Interviewer: The target is dTDP-4-dehydrorhamnose 3,5-epimerase from Chloroflexota: MMGQQPGELESLIEIGKSFAQTYQPVLDFAGWKVAMLRYFDVVAPEHFHRVERHWNTNEVFILTAGEAYLIVLAGDTRPHLPFFALPMELNVAYNVKQSVWHHVLMSPDAHIVLFERSETGPQSTDYAPLPDELIAQIRAQIRL

The starting design is a 70-residue minibinder: MSSSSLSSAVMDDEAFEKLLKEFSPEQQAKIKEIREKVLALAKELGKPTANDKDLLMYMINRFVGPPKKQ

Modelled complex:
Amino acid sequence: MMGQQPGELESLIEIGKSFAQTYQPVLDFAGWKVAMLRYFDVVAPEHFHRVERHWNTNEVFILTAGEAYLIVLAGDTRPHLPFFALPMELNVAYNVKQSVWHHVLMSPDAHIVLFERSETGPQSTDYAPLPDELIAQIRAQIRL
Amino acid sequence: MSSSSLSSAVMDDEAFEKLLKEFSPEQQAKIKEIREKVLALAKELGKPTANDKDLLMYMINRFVGPPKKQ
Repeated sequence: MMGQQPGELESLIEIGKSFAQTYQPVLDFAGWKVAMLRYFDVVAPEHFHRVERHWNTNEVFILTAGEAYLIVLAGDTRPHLPFFALPMELNVAYNVKQSVWHHVLMSPDAHIVLFERSETGPQSTDYAPLPDELIAQIRAQIRL
Repeated sequence: MSSSSLSSAVMDDEAFEKLLKEFSPEQQAKIKEIREKVLALAKELGKPTANDKDLLMYMINRFVGPPKKQ
């Protein structure tokens, strides 16, 4: 069968997959990176202490298994109130706009598909810690 | 907490230099910038977090990718 020739298939599609317990890029095309995100220390609620933002890209999150919360905060120079701890629904696309302070918290069995610009790097990314009181307030809304 | 104490908590200088040698010069510049961001975060928090090394390696994987060459 002509459809059984492996070299022909690879010229027609790219297949990206990952089962790694981390952020793992799996496809990169047309200036966009597709990544698989699974549970590890960075997304664990007990290690939540900072948020991030990216000046050069939106970031799309799609929850495909388990439970997760998307945390967003206001703030121009530094993150500040108000905050939102959004419980993610399965198979819904959440598009975090460029420059928005955010972080994602996941259950151990959660899977997220993620999209962002391929050139995103430290030069276009800011990190900021949150005060312990604010961390506690946000975590009080998290059921993970 | 001193800068050298925070730097050691993230990844000691010898381990970091060994890691850098796996990457191209262009990649090394990004990795040094990443380390500075992790150190700046720890300084602002007033202590390293338990997972600062994991944060460093995650950022390298995300923003730099695998070593280019040998």

How does it sit?

Designer: Its third helix lies along the target's Pro122 and Pro129, a loop passes the target's His47 and His49, and its fourth helix meets the target's Tyr23, Phe40 and Tyr127. All structures and binding effects here are computed, not measured.

Interviewer: What about the binder edits glutamate 33 to leucine and threonine 49 to lysine?

Designer: They are expected to enhance affinity, and this mutant becomes the incumbent. In the third helix, Leu33 keeps glutamate's contacts with the target's Pro122 and Gln123, and a nonpolar group may suit proline better. Loop residue 49 loses steady contact with the target's His49. Neither edit can be credited alone.

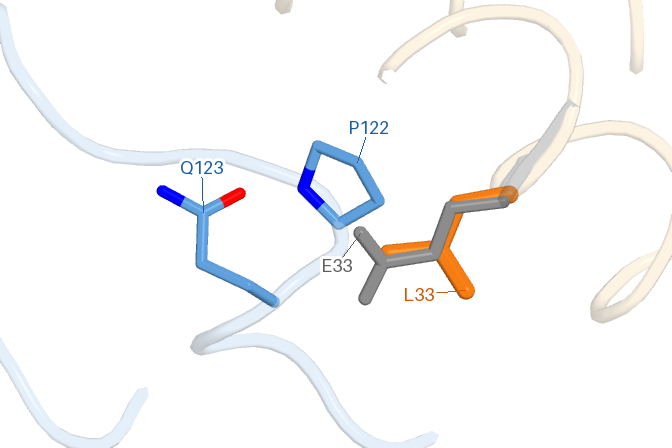
Glutamate 33 to leucine by Pro122 and Gln123, with the old side chain gray, the new orange and target residues blue. Here and below, any dashes link polar atoms that lie close in one sampled model; the text goes by what most predictions agree on, which may be fewer bonds.

Interviewer: Lysine 30 to tryptophan, with leucine 41 to lysine?

Designer: The mutant is far less likely to bind, by the model, and has no reliable placement. In the incumbent's third helix, Lys30 touches the target's Pro122, and Leu41 its Arg50, Tyr127 and Pro129. A positive charge beside that arginine may be costly, as may tryptophan's bulk.

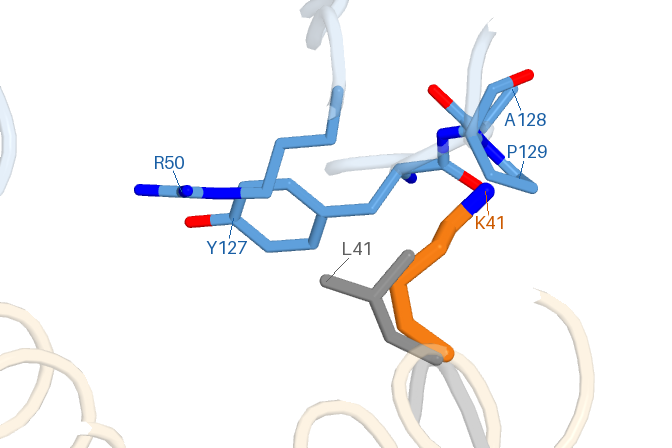
Leucine 41 to lysine, overlaid on the earlier pose, near the target's Arg50, Tyr127 and Pro129.

Interviewer: Asparagine 61 to glutamine, with phenylalanine 63 to threonine?

Designer: The modelled interaction gets much weaker, and the pose is uncertain. In the fourth helix, Asn61 hydrogen-bonds to the target's Tyr23 backbone, while Phe63 covers the target's Thr120, Gly121, Pro122 and Thr125. Threonine is probably too small for that, and glutamine may overreach.

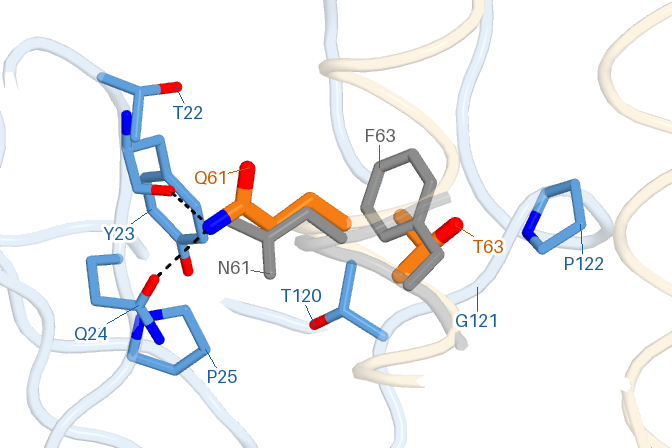
Phenylalanine 63 to threonine and asparagine 61 to glutamine, near the target's Tyr23 and Pro122.

Interviewer: Asparagine 51 to aspartate?

Designer: This is superior by the score and is carried forward. The loop residue trades a hydrogen bond to the target's Asp41 for a salt bridge with its Arg50. Since the shape hardly changes, charge is the likely reason.

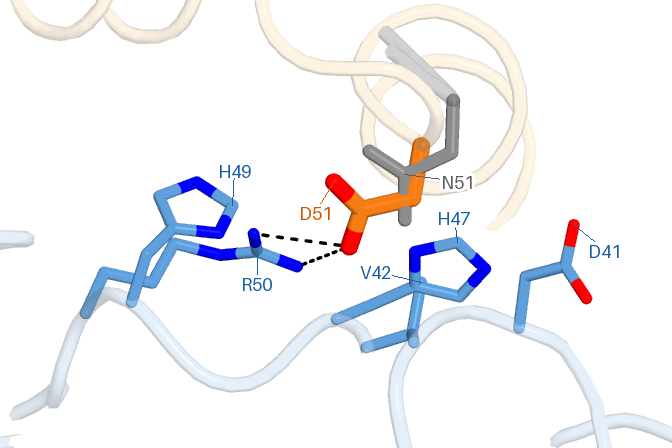
Asparagine 51 to aspartate, near the target's Asp41 and Arg50.

Interviewer: Asparagine 61 to alanine, with phenylalanine 63 to histidine?

Designer: The pair is expected to reduce affinity. Ala61 touches the target's Tyr23 but cannot make asparagine's hydrogen bond. His63 gains one to the target's Thr120, though its smaller, polar ring may suit that patch less well.

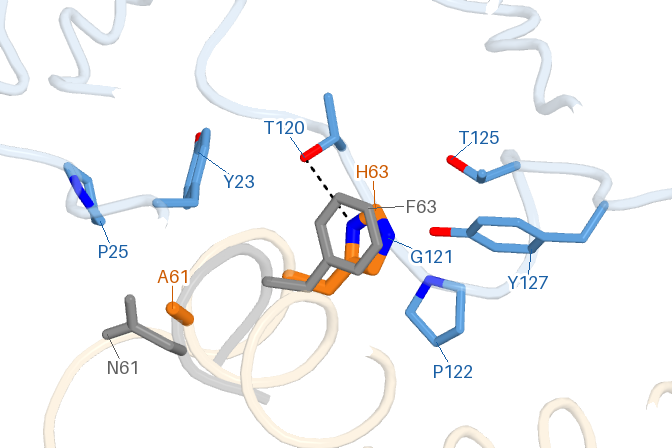
Phenylalanine 63 to histidine and asparagine 61 to alanine, near the target's Tyr23 and Thr120.

Interviewer: Glutamate 44 to tyrosine, with lysine 49 to histidine?

Designer: That mutant is inferior by the score. Tyr44, in the third helix, still touches the target's Pro129 but forfeits the salt bridge to its Arg78, a plausible cost. Binder residue 49 contacts the target's His49 in both this mutant and the incumbent.

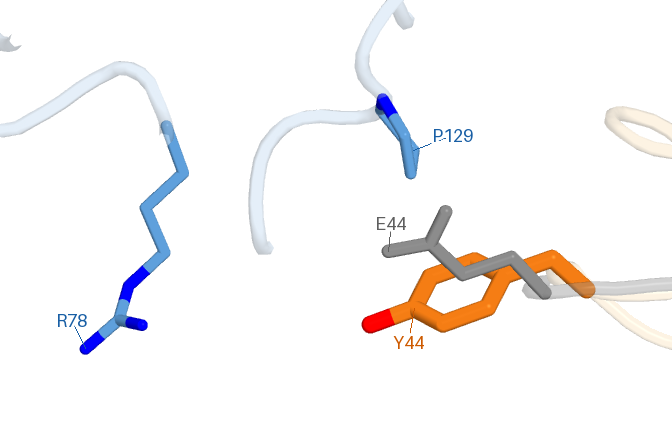
Glutamate 44 to tyrosine, near the target's Arg78 and Pro129.

Interviewer: Leucine 33 and lysine 37, both to isoleucine?

Designer: Predicted affinity falls sharply, with no dependable pose. Both positions face the target's Pro122, and the incumbent's Lys37 hydrogen-bonds to the target backbone there and at Thr125. Isoleucine's side chain cannot do that, and its branching is less comfortable in a helix.

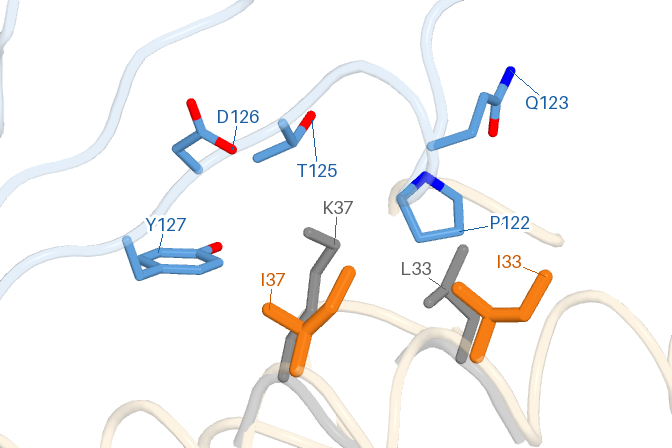
Lysine 37 and leucine 33 to isoleucine, overlaid on the earlier pose, near the target's Pro122 and Thr125.

Interviewer: Methionine 59 to glutamine, with arginine 62 to lysine?

Designer: The modelled interaction gets stronger, giving a new incumbent. In the fourth helix, Gln59 keeps methionine's contact with the target's Tyr127 and adds a hydrogen bond to it. Lys62 retains salt bridges with the target's Glu59 and Glu116 but drops arginine's links to Glu52 and His54. The new bond may help, though it is not isolated here.

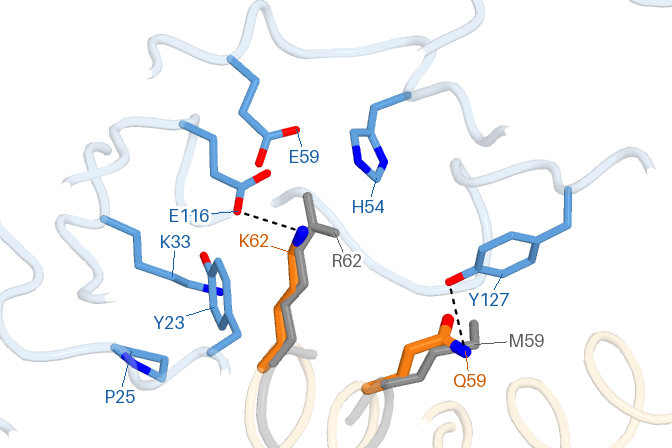
Arginine 62 to lysine and methionine 59 to glutamine, near the target's Glu59, Glu116 and Tyr127.

Interviewer: Leucine 45 and glutamine 59, both to phenylalanine?

Designer: By the model, binding becomes much less likely. Phe45, in the third helix, adds the target's His49 to its Pro129 contact, but Phe59 cannot hydrogen-bond to the target's Tyr127. Binder Leu33 also leaves the target's Pro122 and Gln123, suggesting that the rings shift the helix.

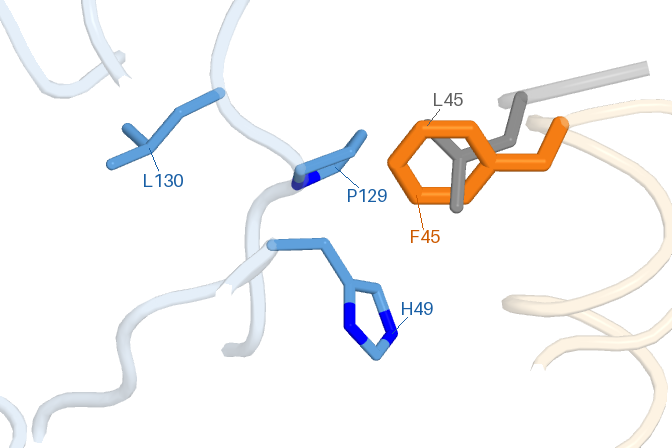
Leucine 45 to phenylalanine, near the target's His49 and Pro129.

Interviewer: Leucine 41 to lysine, with lysine 62 to arginine?

Designer: This is far inferior by the score, and no trustworthy pose emerges. Arg62 was tolerated in earlier incumbents, so suspicion falls on Lys41, again putting positive charge where leucine meets the target's Arg50 and Pro129.

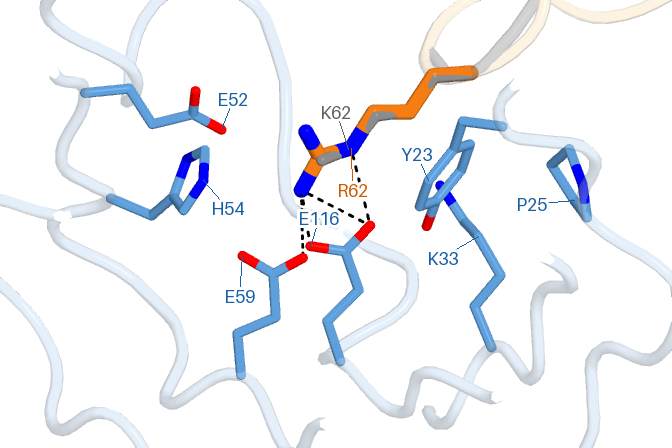
Lysine 62 to arginine, near the target's Glu52, Glu59 and Glu116.

Interviewer: Aspartate 54 to glutamate, with glutamine 59 to tyrosine?

Designer: These are expected to reduce affinity greatly. Glu54, in the fourth helix, stays close to the target's like-charged Asp41 and loses contact with its Phe40. Tyr59 hydrogen-bonds to the target's Glu52 instead of Tyr127, apparently a poor exchange, though either edit could be responsible.

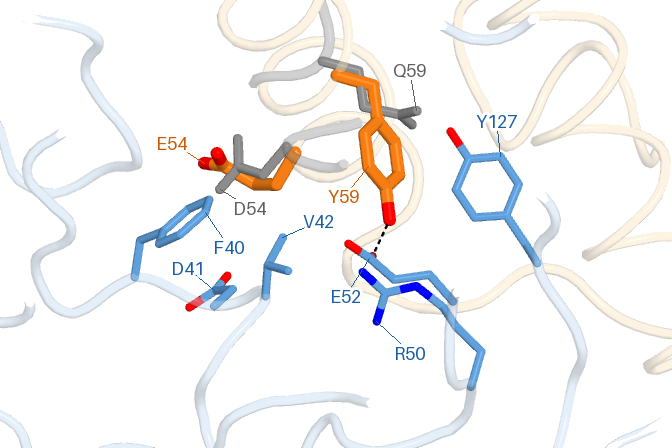
Aspartate 54 to glutamate and glutamine 59 to tyrosine, near the target's Asp41, Glu52 and Tyr127.

Interviewer: Glutamine 59 to valine alone?

Designer: The modelled interaction gets weaker. Valine only grazes the target's Tyr127, and binder Leu55 loses that ring too. This single edit suggests that glutamine's reach and hydrogen bond matter.

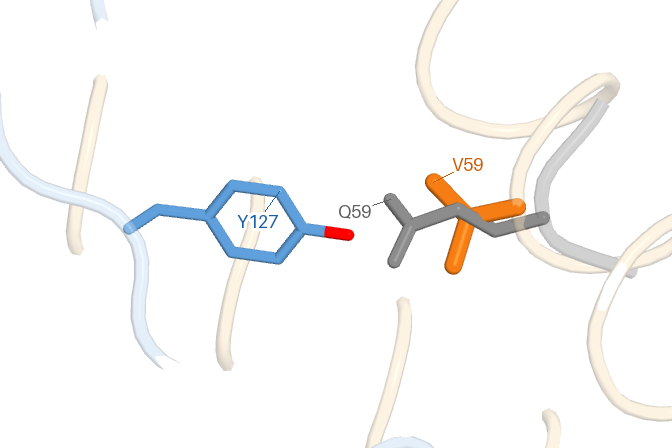
Glutamine 59 to valine, beside the target's Tyr127.

Interviewer: Leucine 45 to valine, with tyrosine 58 to arginine?

Designer: The score rates this far inferior, and its placement is unresolved. Valine may fall short of the target's Pro129. Arginine would bring charge to the fourth helix where Tyr58 meets a largely nonpolar patch, the target's Tyr23, Phe40 and Val42.

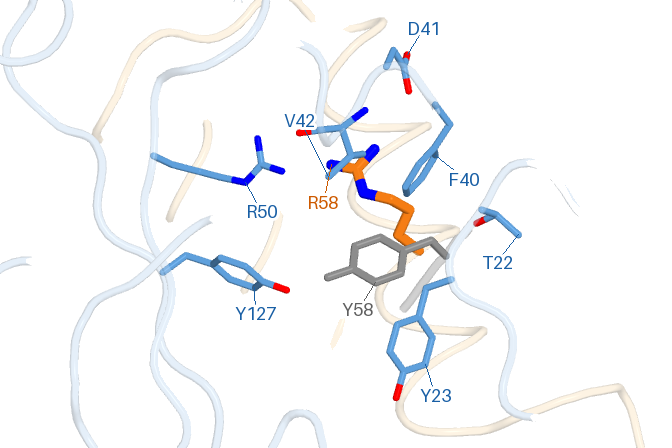
Tyrosine 58 to arginine, overlaid on the earlier pose, near the target's Tyr23, Phe40 and Val42.

Interviewer: Glutamate 44 to leucine, with alanine 50 to glycine?

Designer: Expected affinity drops steeply. Leu44 keeps the target's Pro129 but, like tyrosine, loses the bridge to its Arg78. Binder residue 50 only skims the target either way, though glycine might loosen the loop.

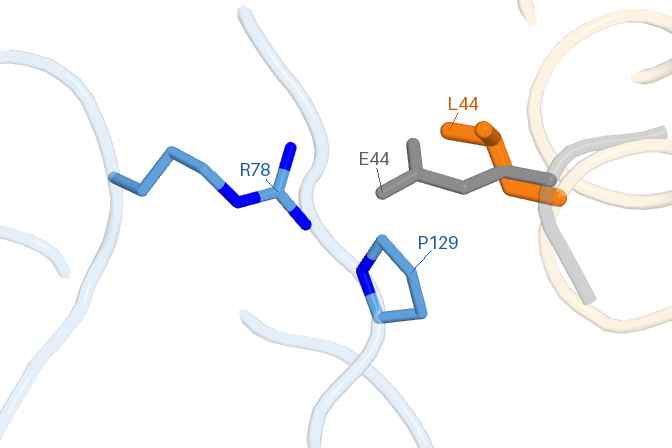
Glutamate 44 to leucine, near the target's Arg78 and Pro129.

Interviewer: Aspartate 51 to tryptophan?

Designer: The modelled interaction becomes far weaker. Trp51 rests against the target's His49, giving up the bridge to Arg50 and contacts with Asp41 and Val42. Binder Asp54 loses its packing too, so bulk probably adds to the cost of the missing charge.

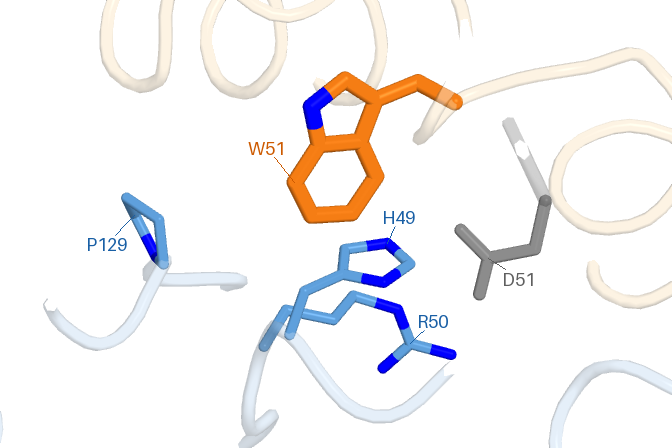
Aspartate 51 to tryptophan, with the old binder overlaid on the new pose, near the target's His49 and Arg50.

Interviewer: Lysine 49 to histidine, with leucine 55 to isoleucine?

Designer: This mutant is less likely to bind, by the model. Ile55, in the fourth helix, keeps the target's Arg50 but swaps its Tyr127 for Val42. Binder residue 49 still touches the target's His49, so contacts do not explain any part it plays.

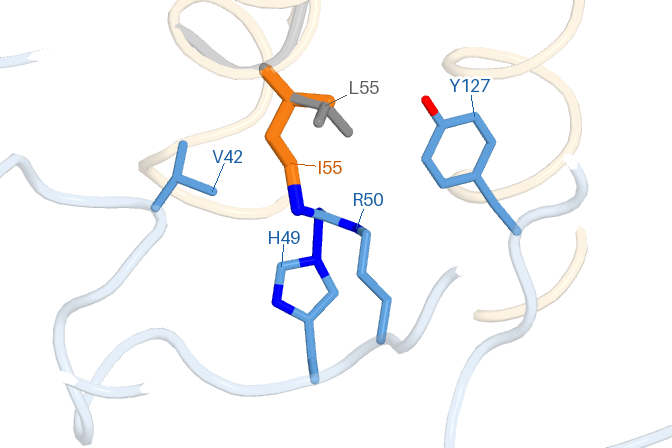
Leucine 55 to isoleucine, near the target's Val42, Arg50 and Tyr127.

Interviewer: Tyrosine 58 to alanine, with lysine 62 to methionine?

Designer: They are expected to enhance affinity, and both are kept. Ala58 still touches the target's Tyr23 and Phe40, while binder Leu55 picks up the target's Val42. Met62 gives up the salt bridges but retains its backbone hydrogen bond to the target's Lys33, and nestles against Tyr23, Pro25, Ala35 and Glu116. Nonpolar packing may outweigh charge pairing here, but the edits cannot be separated.

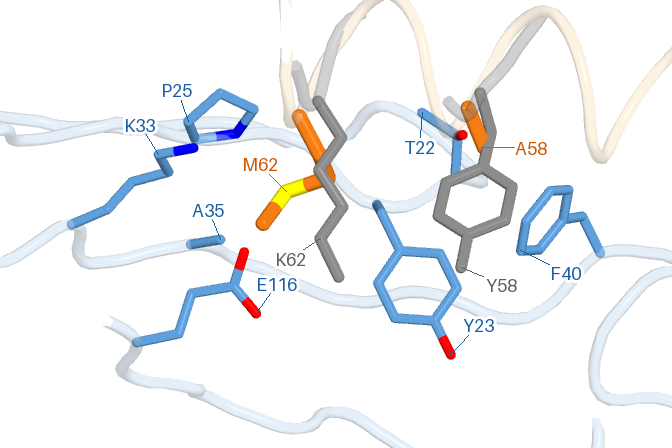
Lysine 62 to methionine and tyrosine 58 to alanine, near the target's Tyr23, Pro25, Ala35 and Phe40.

Interviewer: Which design is best overall?

Designer: That last mutant, far superior to the start by the score, with a confidently predicted interface. It carries Leu33, Lys49, Asp51, Ala58, Gln59 and Met62.

Its sequence is: MSSSSLSSAVMDDEAFEKLLKEFSPEQQAKIKLIREKVLALAKELGKPKADDKDLLMAQINMFVGPPKKQ

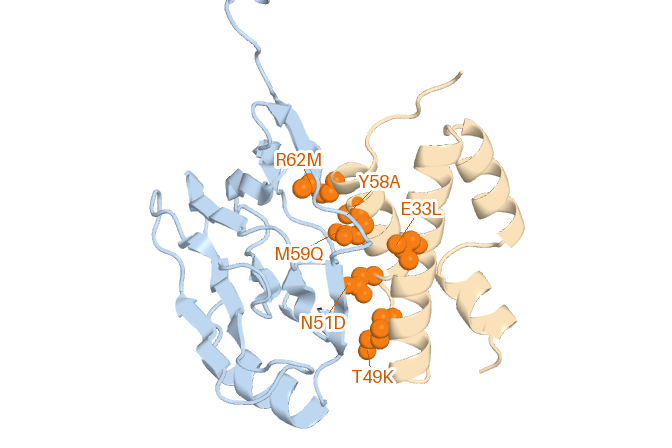
The final complex, with the target pale blue, the binder pale orange and side chains differing from the start as orange spheres.

Interviewer: What does this target want from a binder?

Designer: The predictions favor a small acid at binder position 51 for the target's Arg50, and glutamine at 59 for its Tyr127; single edits support both. Paired edits suggest keeping binder Glu44 for the target's Arg78, Lys37 and Asn61 for backbone hydrogen bonds, Phe63 over the target's Pro122 loop, and leucines at 33, 41, 45 and 55. Binder Ala58 with Met62 suits the surface around the target's Tyr23. The predictions disfavor positive charge at binder positions 41 and 58, large rings at 51 and 59, and losing the acid at 44.